The target is a DUF4164 domain-containing protein from Erythrobacteraceae.

Target sequence: MSAARIEQAMTRLNAAMERIDAARAEIEQRGGDSADERANDAGGSQRVMALVNAHEKLREEVADTIGQIDSLIEELEA

Starting binder: SRKEAIKDLLKAAKRLIKARKEQYDQWEELVEEAEEADDPDEELIEALREIMDDIEDEIEVLESTAERLEELL

Predicted starting complex, target first:
Amino acid sequence: MSAARIEQAMTRLNAAMERIDAARAEIEQRGGDSADERANDAGGSQRVMALVNAHEKLREEVADTIGQIDSLIEELEA
Amino acid sequence: SRKEAIKDLLKAAKRLIKARKEQYDQWEELVEEAEEADDPDEELIEALREIMDDIEDEIEVLESTAERLEELL
């Protein structure tokens, strides 16, 4: 997946999480007061960013491990 | 030893397969939430499912590559 497609997916994902957060805030408004600072910064954007960071990190680890396995197999078959 | 190097890499591959399967489940939860939103964004849902497909493809490559390595034990 190219960097441009990843950036586009991240932009769309962030927008969707904002819509989900807005829907949750509407439900909370009908349910009454909340003492939580949930609306402050703990919304879907943090959850999305954590998932994207973990995805990118593991993708790199997978590529590195596949490369090491391929190199070992090449050495053993040479 | 050669067998120890093979076993170490197999262990790493199995760890990564498990971790990627757990991530697949986390991405699936996001898709479910996006599908349940008022006025779902179908283009976003398709993009999220493409990410999940990429994860699934990586798992298949890891499993295939690990099988090749295991045959050398």

All structures and binding outcomes here were computed, not measured.

## Candidate 1

Predicted binding for the binder carrying R20Y, W27V and L69W was far weaker than for the starting baseline. R20 had hydrogen-bonded to target H55, W27 had covered target L13, L51, V52 and H55, and L69 had met target I69. No reliable pose emerged, leaving the responsible replacement unclear.

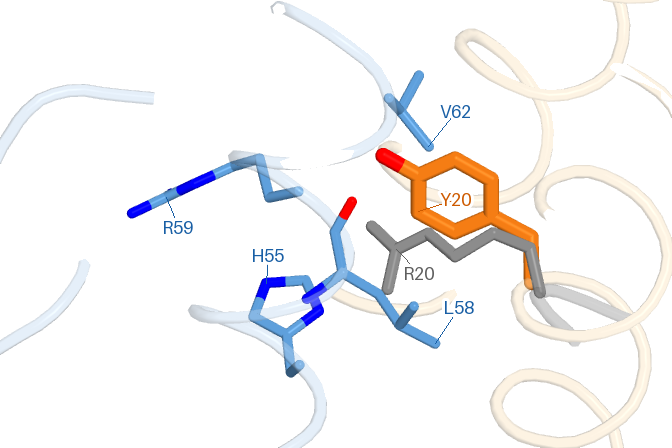
R20Y overlaid on the earlier pose, with the old side chain gray, the new one orange and target H55, L58, R59 and V62 blue. In every panel, a dashed line is a polar contact in that particular model; the discussion ignores those that don't recur across predictions.

## Candidate 2

Relative to the baseline, I6M and I51V left the predicted interaction about the same, and neither was kept. Methionine sat more fully against target L72 and L76, while position 51 still only grazed target H55. Binder L9 and L30 lost contact with target L72 and M17, respectively, perhaps offsetting that gain.

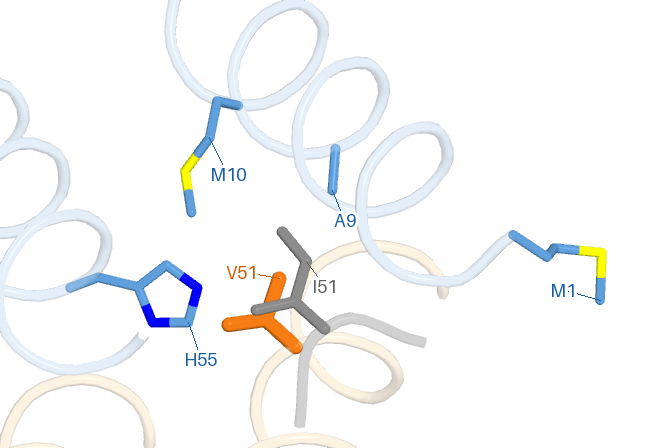
I51V with target M1, A9, M10 and H55.

## Candidate 3

The K7E, E36A and E63K variant was expected to bind more tightly and became the baseline. None of these positions steadily touched the target before or after, and binder D41 and L44 lost their respective contacts with target R19 and A16. The contacts did not explain the improvement.

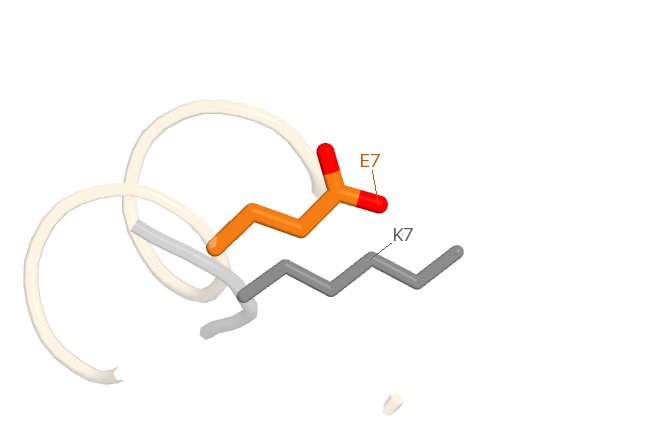
K7E, with no target residue near enough to draw.

## Candidate 4

For L16M, E29R and A47P, modelled binding was far lower, with no dependable pose, so the baseline stood. L16 had rested against target E61, V62 and T65, and E29 had paired with target R47. Charge reversal may have repelled that arginine, while proline may have disrupted the binder's second helix.

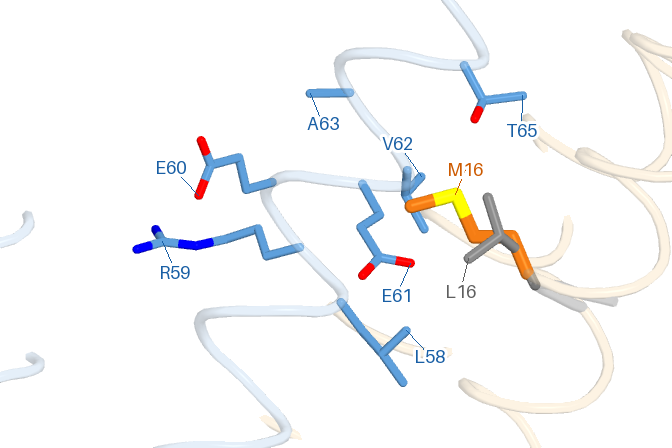
L16M overlaid on the earlier pose, near target L58, E61, V62 and T65.

## Candidate 5

Next came R15L and R68K, which greatly worsened predicted binding and were dropped. R15 had formed a salt bridge with target E61, while R68 had paired with target E77 and leaned on target I73. Lysine kept the charge with less reach, but no trustworthy pose showed what either replacement did.

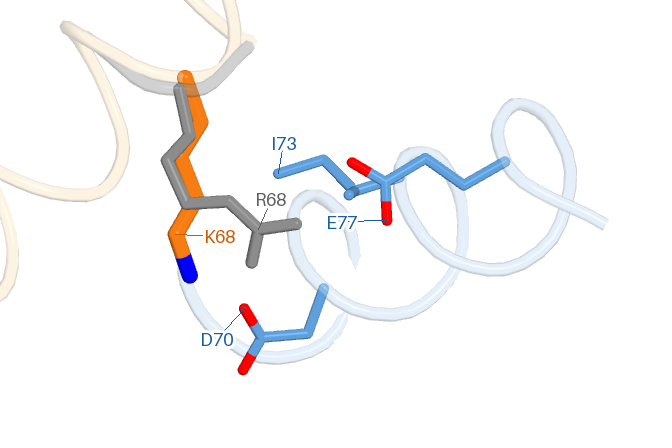
R68K overlaid on the earlier pose, with target D70, I73 and E77.

## Candidate 6

Computed binding strength with L9K and T65R was higher, and both joined the baseline. On the first helix, K9 preserved leucine's packing against target Q68, I69 and L72 and added a hydrogen bond to that glutamine. On the second, R65 kept contact with target I69 and gained a salt bridge to target D70. Long side chains with charged tips plausibly suited this partly hydrophobic patch, though neither replacement was tested alone.

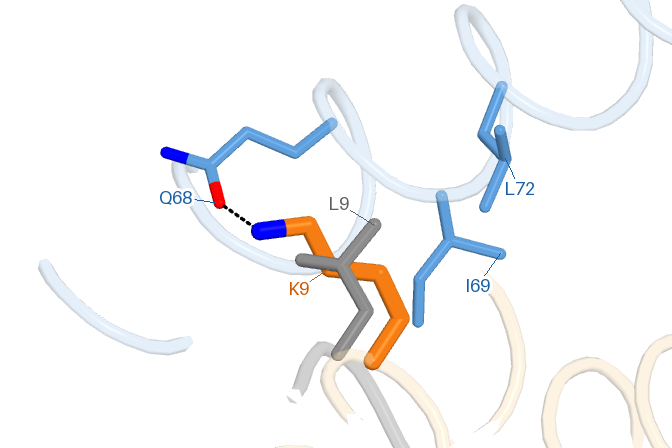
L9K with target Q68, I69 and L72.

## Candidate 7

Against the new baseline, D41N and D54E weakened the predicted interaction and were discarded. Binder loop residue 41 lost its marginal contact with target R19. D54 had hydrogen-bonded to the backbone of target M1, whereas E54 merely brushed target H55. Binder E50 also lost its salt bridge to target R5.

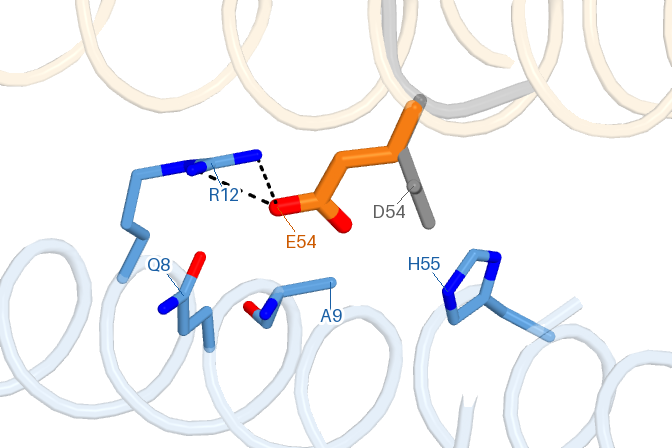
D54E with target Q8, A9, R12 and H55, the old binder overlaid on the new pose.

## Candidate 8

The R15N, Q23T and L44K variant was expected to bind more weakly and was set aside. N15 lost the salt bridge to target E61, and the shorter T23 lost the hydrogen bond to the backbone of target A54. Position 44 shifted from target L13 to I20. Any of these could have contributed.

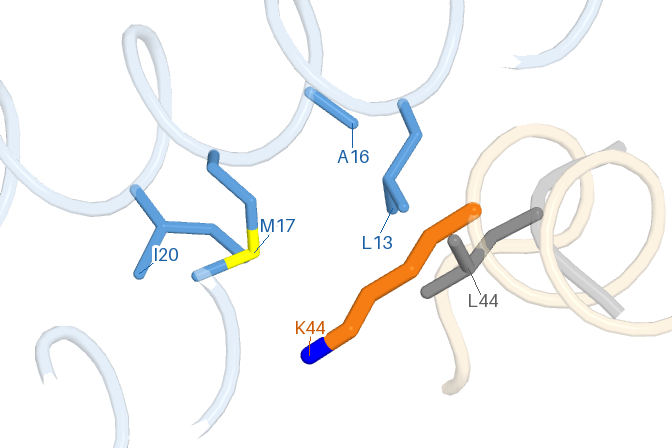
L44K with target L13, A16, M17 and I20.

## Candidate 9

For I6V, A13W and E46D, predicted binding fell sharply, and the baseline held. I6 had contacted target L76, while E46 had no steady partner. A13 had lain just within reach of target T65 and I69, so tryptophan may have crowded the interface, though there was no reliable pose to confirm it.

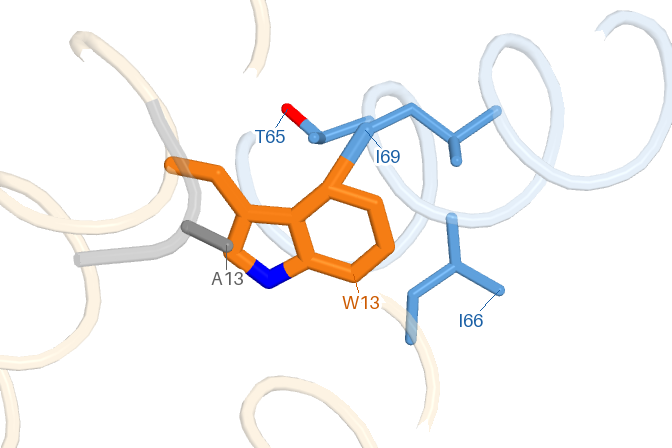
A13W with target T65, I66 and I69.

## Candidate 10

W27F, D54F and E58Q together left modelled binding about level and were not adopted. F27 retained tryptophan's contacts with target L51, V52 and H55, and Q58 added a hydrogen bond to the backbone of target R59. F54 traded the bond to target M1 for packing against target I6, H55 and R59. Gains and losses may have cancelled.

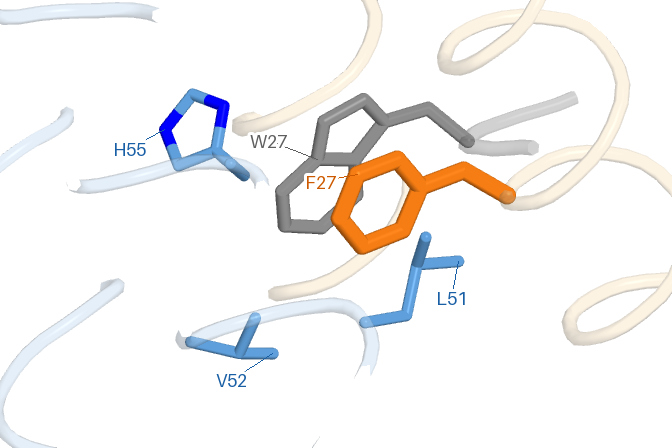
W27F with target L51, V52 and H55.

## Candidate 11

Predicted binding with Q23K and L30F was lower than for the baseline, which stayed. F30 reached target L51 as well as V48. K23 still lay against target L58 but lacked glutamine's hydrogen bond to target A54. Candidate 8 had also lost that bond, suggesting it mattered without isolating it.

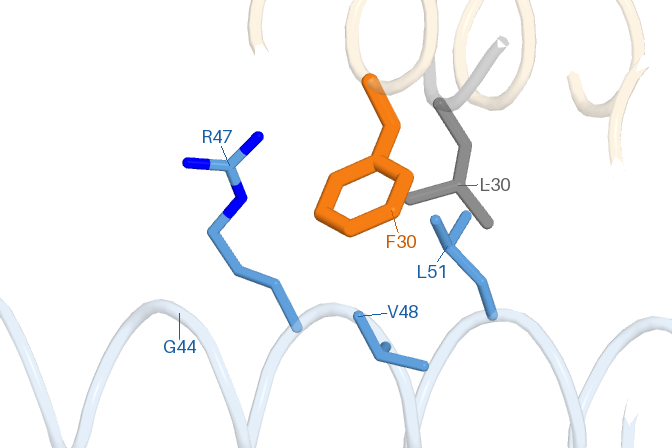
L30F with target G44, R47, V48 and L51.

## Candidate 12

Relative to the baseline, D54S and L62V made the computed interaction weaker and were rejected. Serine lost the hydrogen bond to target M1. The binder's new valine still touched target I66 but no longer target V62, suggesting it was too short to span that hydrophobic patch.

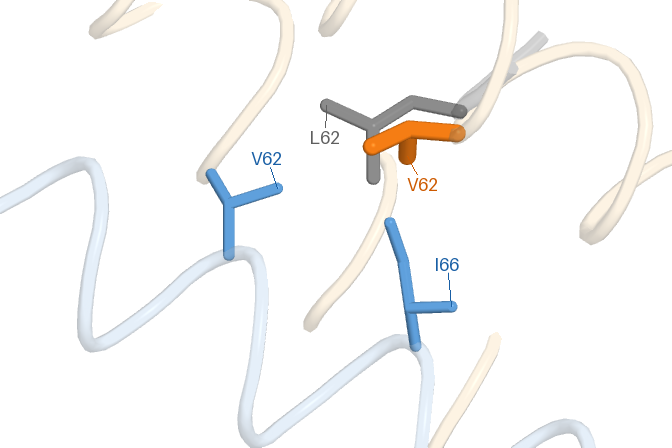
L62V with target V62 and I66.

## Candidate 13

The W27F, E50Q and E58Q variant was expected to bind more tightly and became the baseline. F27 again preserved the aromatic packing, and Q58 again bonded to the backbone of target R59. Q50 gave up contact with target M1 and the salt bridge to target R5. Comparison with candidate 10 pointed to E50Q, retaining D54, or both, although the contacts offered no clear reason: D54 lost its bond to target M1 here too.

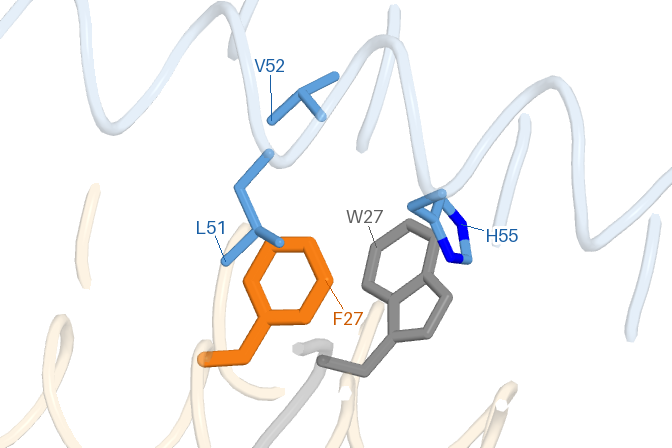
W27F beside target L51, V52 and H55.

## Candidate 14

For R20K, D53Q and R65A, predicted binding was far lower, and none was retained. K20 kept the hydrogen bond to target H55 but lost contact with target V62, and A65 could not bridge to target D70. Position 53 had no steady partner either way. Binder Q58 also lost its bond to target R59. Removing one or both arginines seemed the likeliest cause.

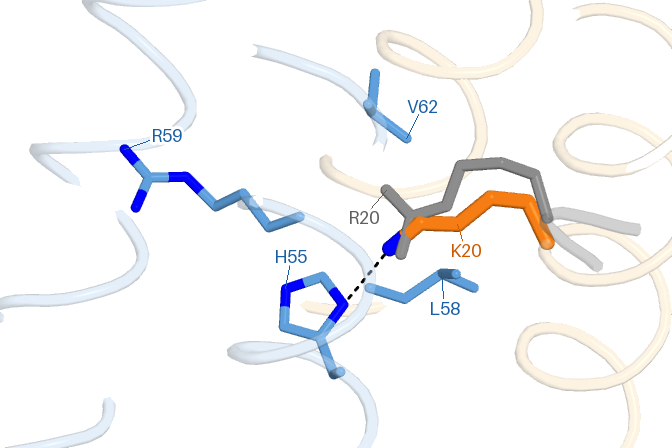
R20K with target H55, L58, R59 and V62.

## Candidate 15

R15I, Q26E and S64G left computed binding essentially unchanged, so the baseline remained. Position 26 still rested on target L51, and position 64 still had no steady target contact. I15 lost the salt bridge to target E61, suggesting that it was dispensable and that its loss alone might not explain candidates 5 and 8.

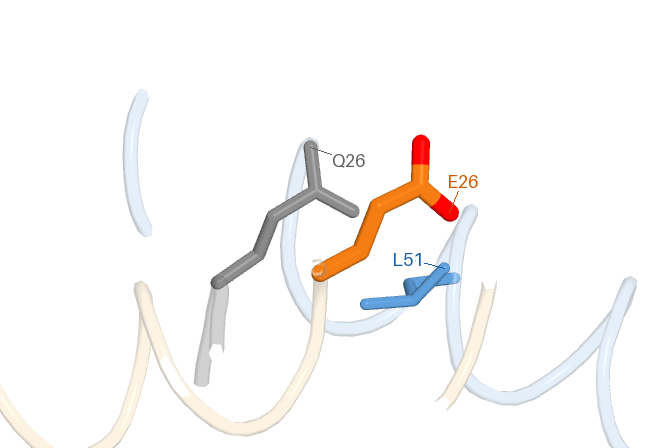
Q26E with target L51.

## Candidate 16

Modelled binding with K9E, R15P and L69I was far below the baseline's, and the set was dropped. E9 lost the hydrogen bond to target Q68 and the packing against target I69, while binder position 69 kept its partners. P15 lost the bridge to target E61, as I15 had, but proline may also have distorted the first helix.

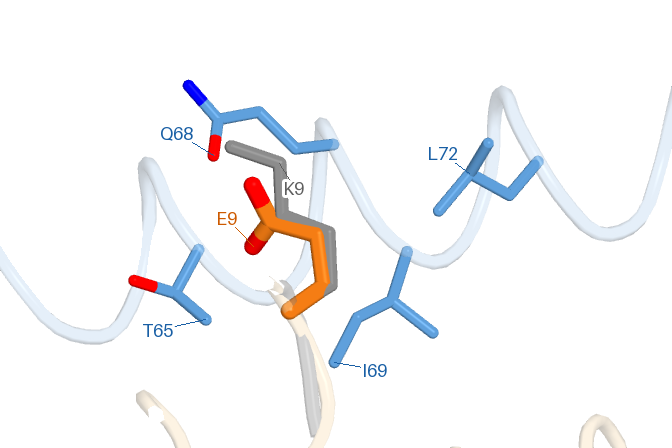
K9E with target T65, Q68, I69 and L72, the old binder overlaid on the new pose.

## Final design

Candidate 13 was the best overall, with far stronger predicted binding than the start. It carried K7E, L9K, W27F, E36A, E50Q, E58Q, E63K and T65R.

Final binder: SRKEAIEDKLKAAKRLIKARKEQYDQFEELVEEAEAADDPDEELIEALRQIMDDIEDQIEVLKSRAERLEELL

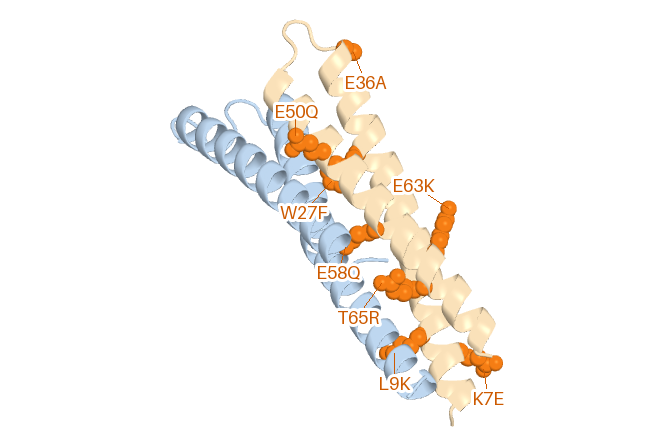
The final complex, with the target pale blue, the binder pale orange and side chains that differ from the start as orange spheres.

## What the predictions favored

The predictions favored hydrophobic coverage of the target's helical surface from V48 to L76. On the binder, that meant an aromatic ring at 27 and leucines at 16, 30, 62 and 69. They also favored long polar side chains that both packed and bonded: binder K9 with target Q68, R20 with target H55, R65 with target D70, R68 with target E77, and Q23 and Q58 with the target backbone. Binder R15's salt bridge appeared optional, as did contacts with the target's N-terminus.

Changes to avoid, by these predictions, included proline within either helix, bulk at binder position 13, negative charge at 9, shorter side chains at 23 or 62, and replacing the arginines at 20, 65 or 68. Every candidate combined replacements, so each of these preferences remained an inference.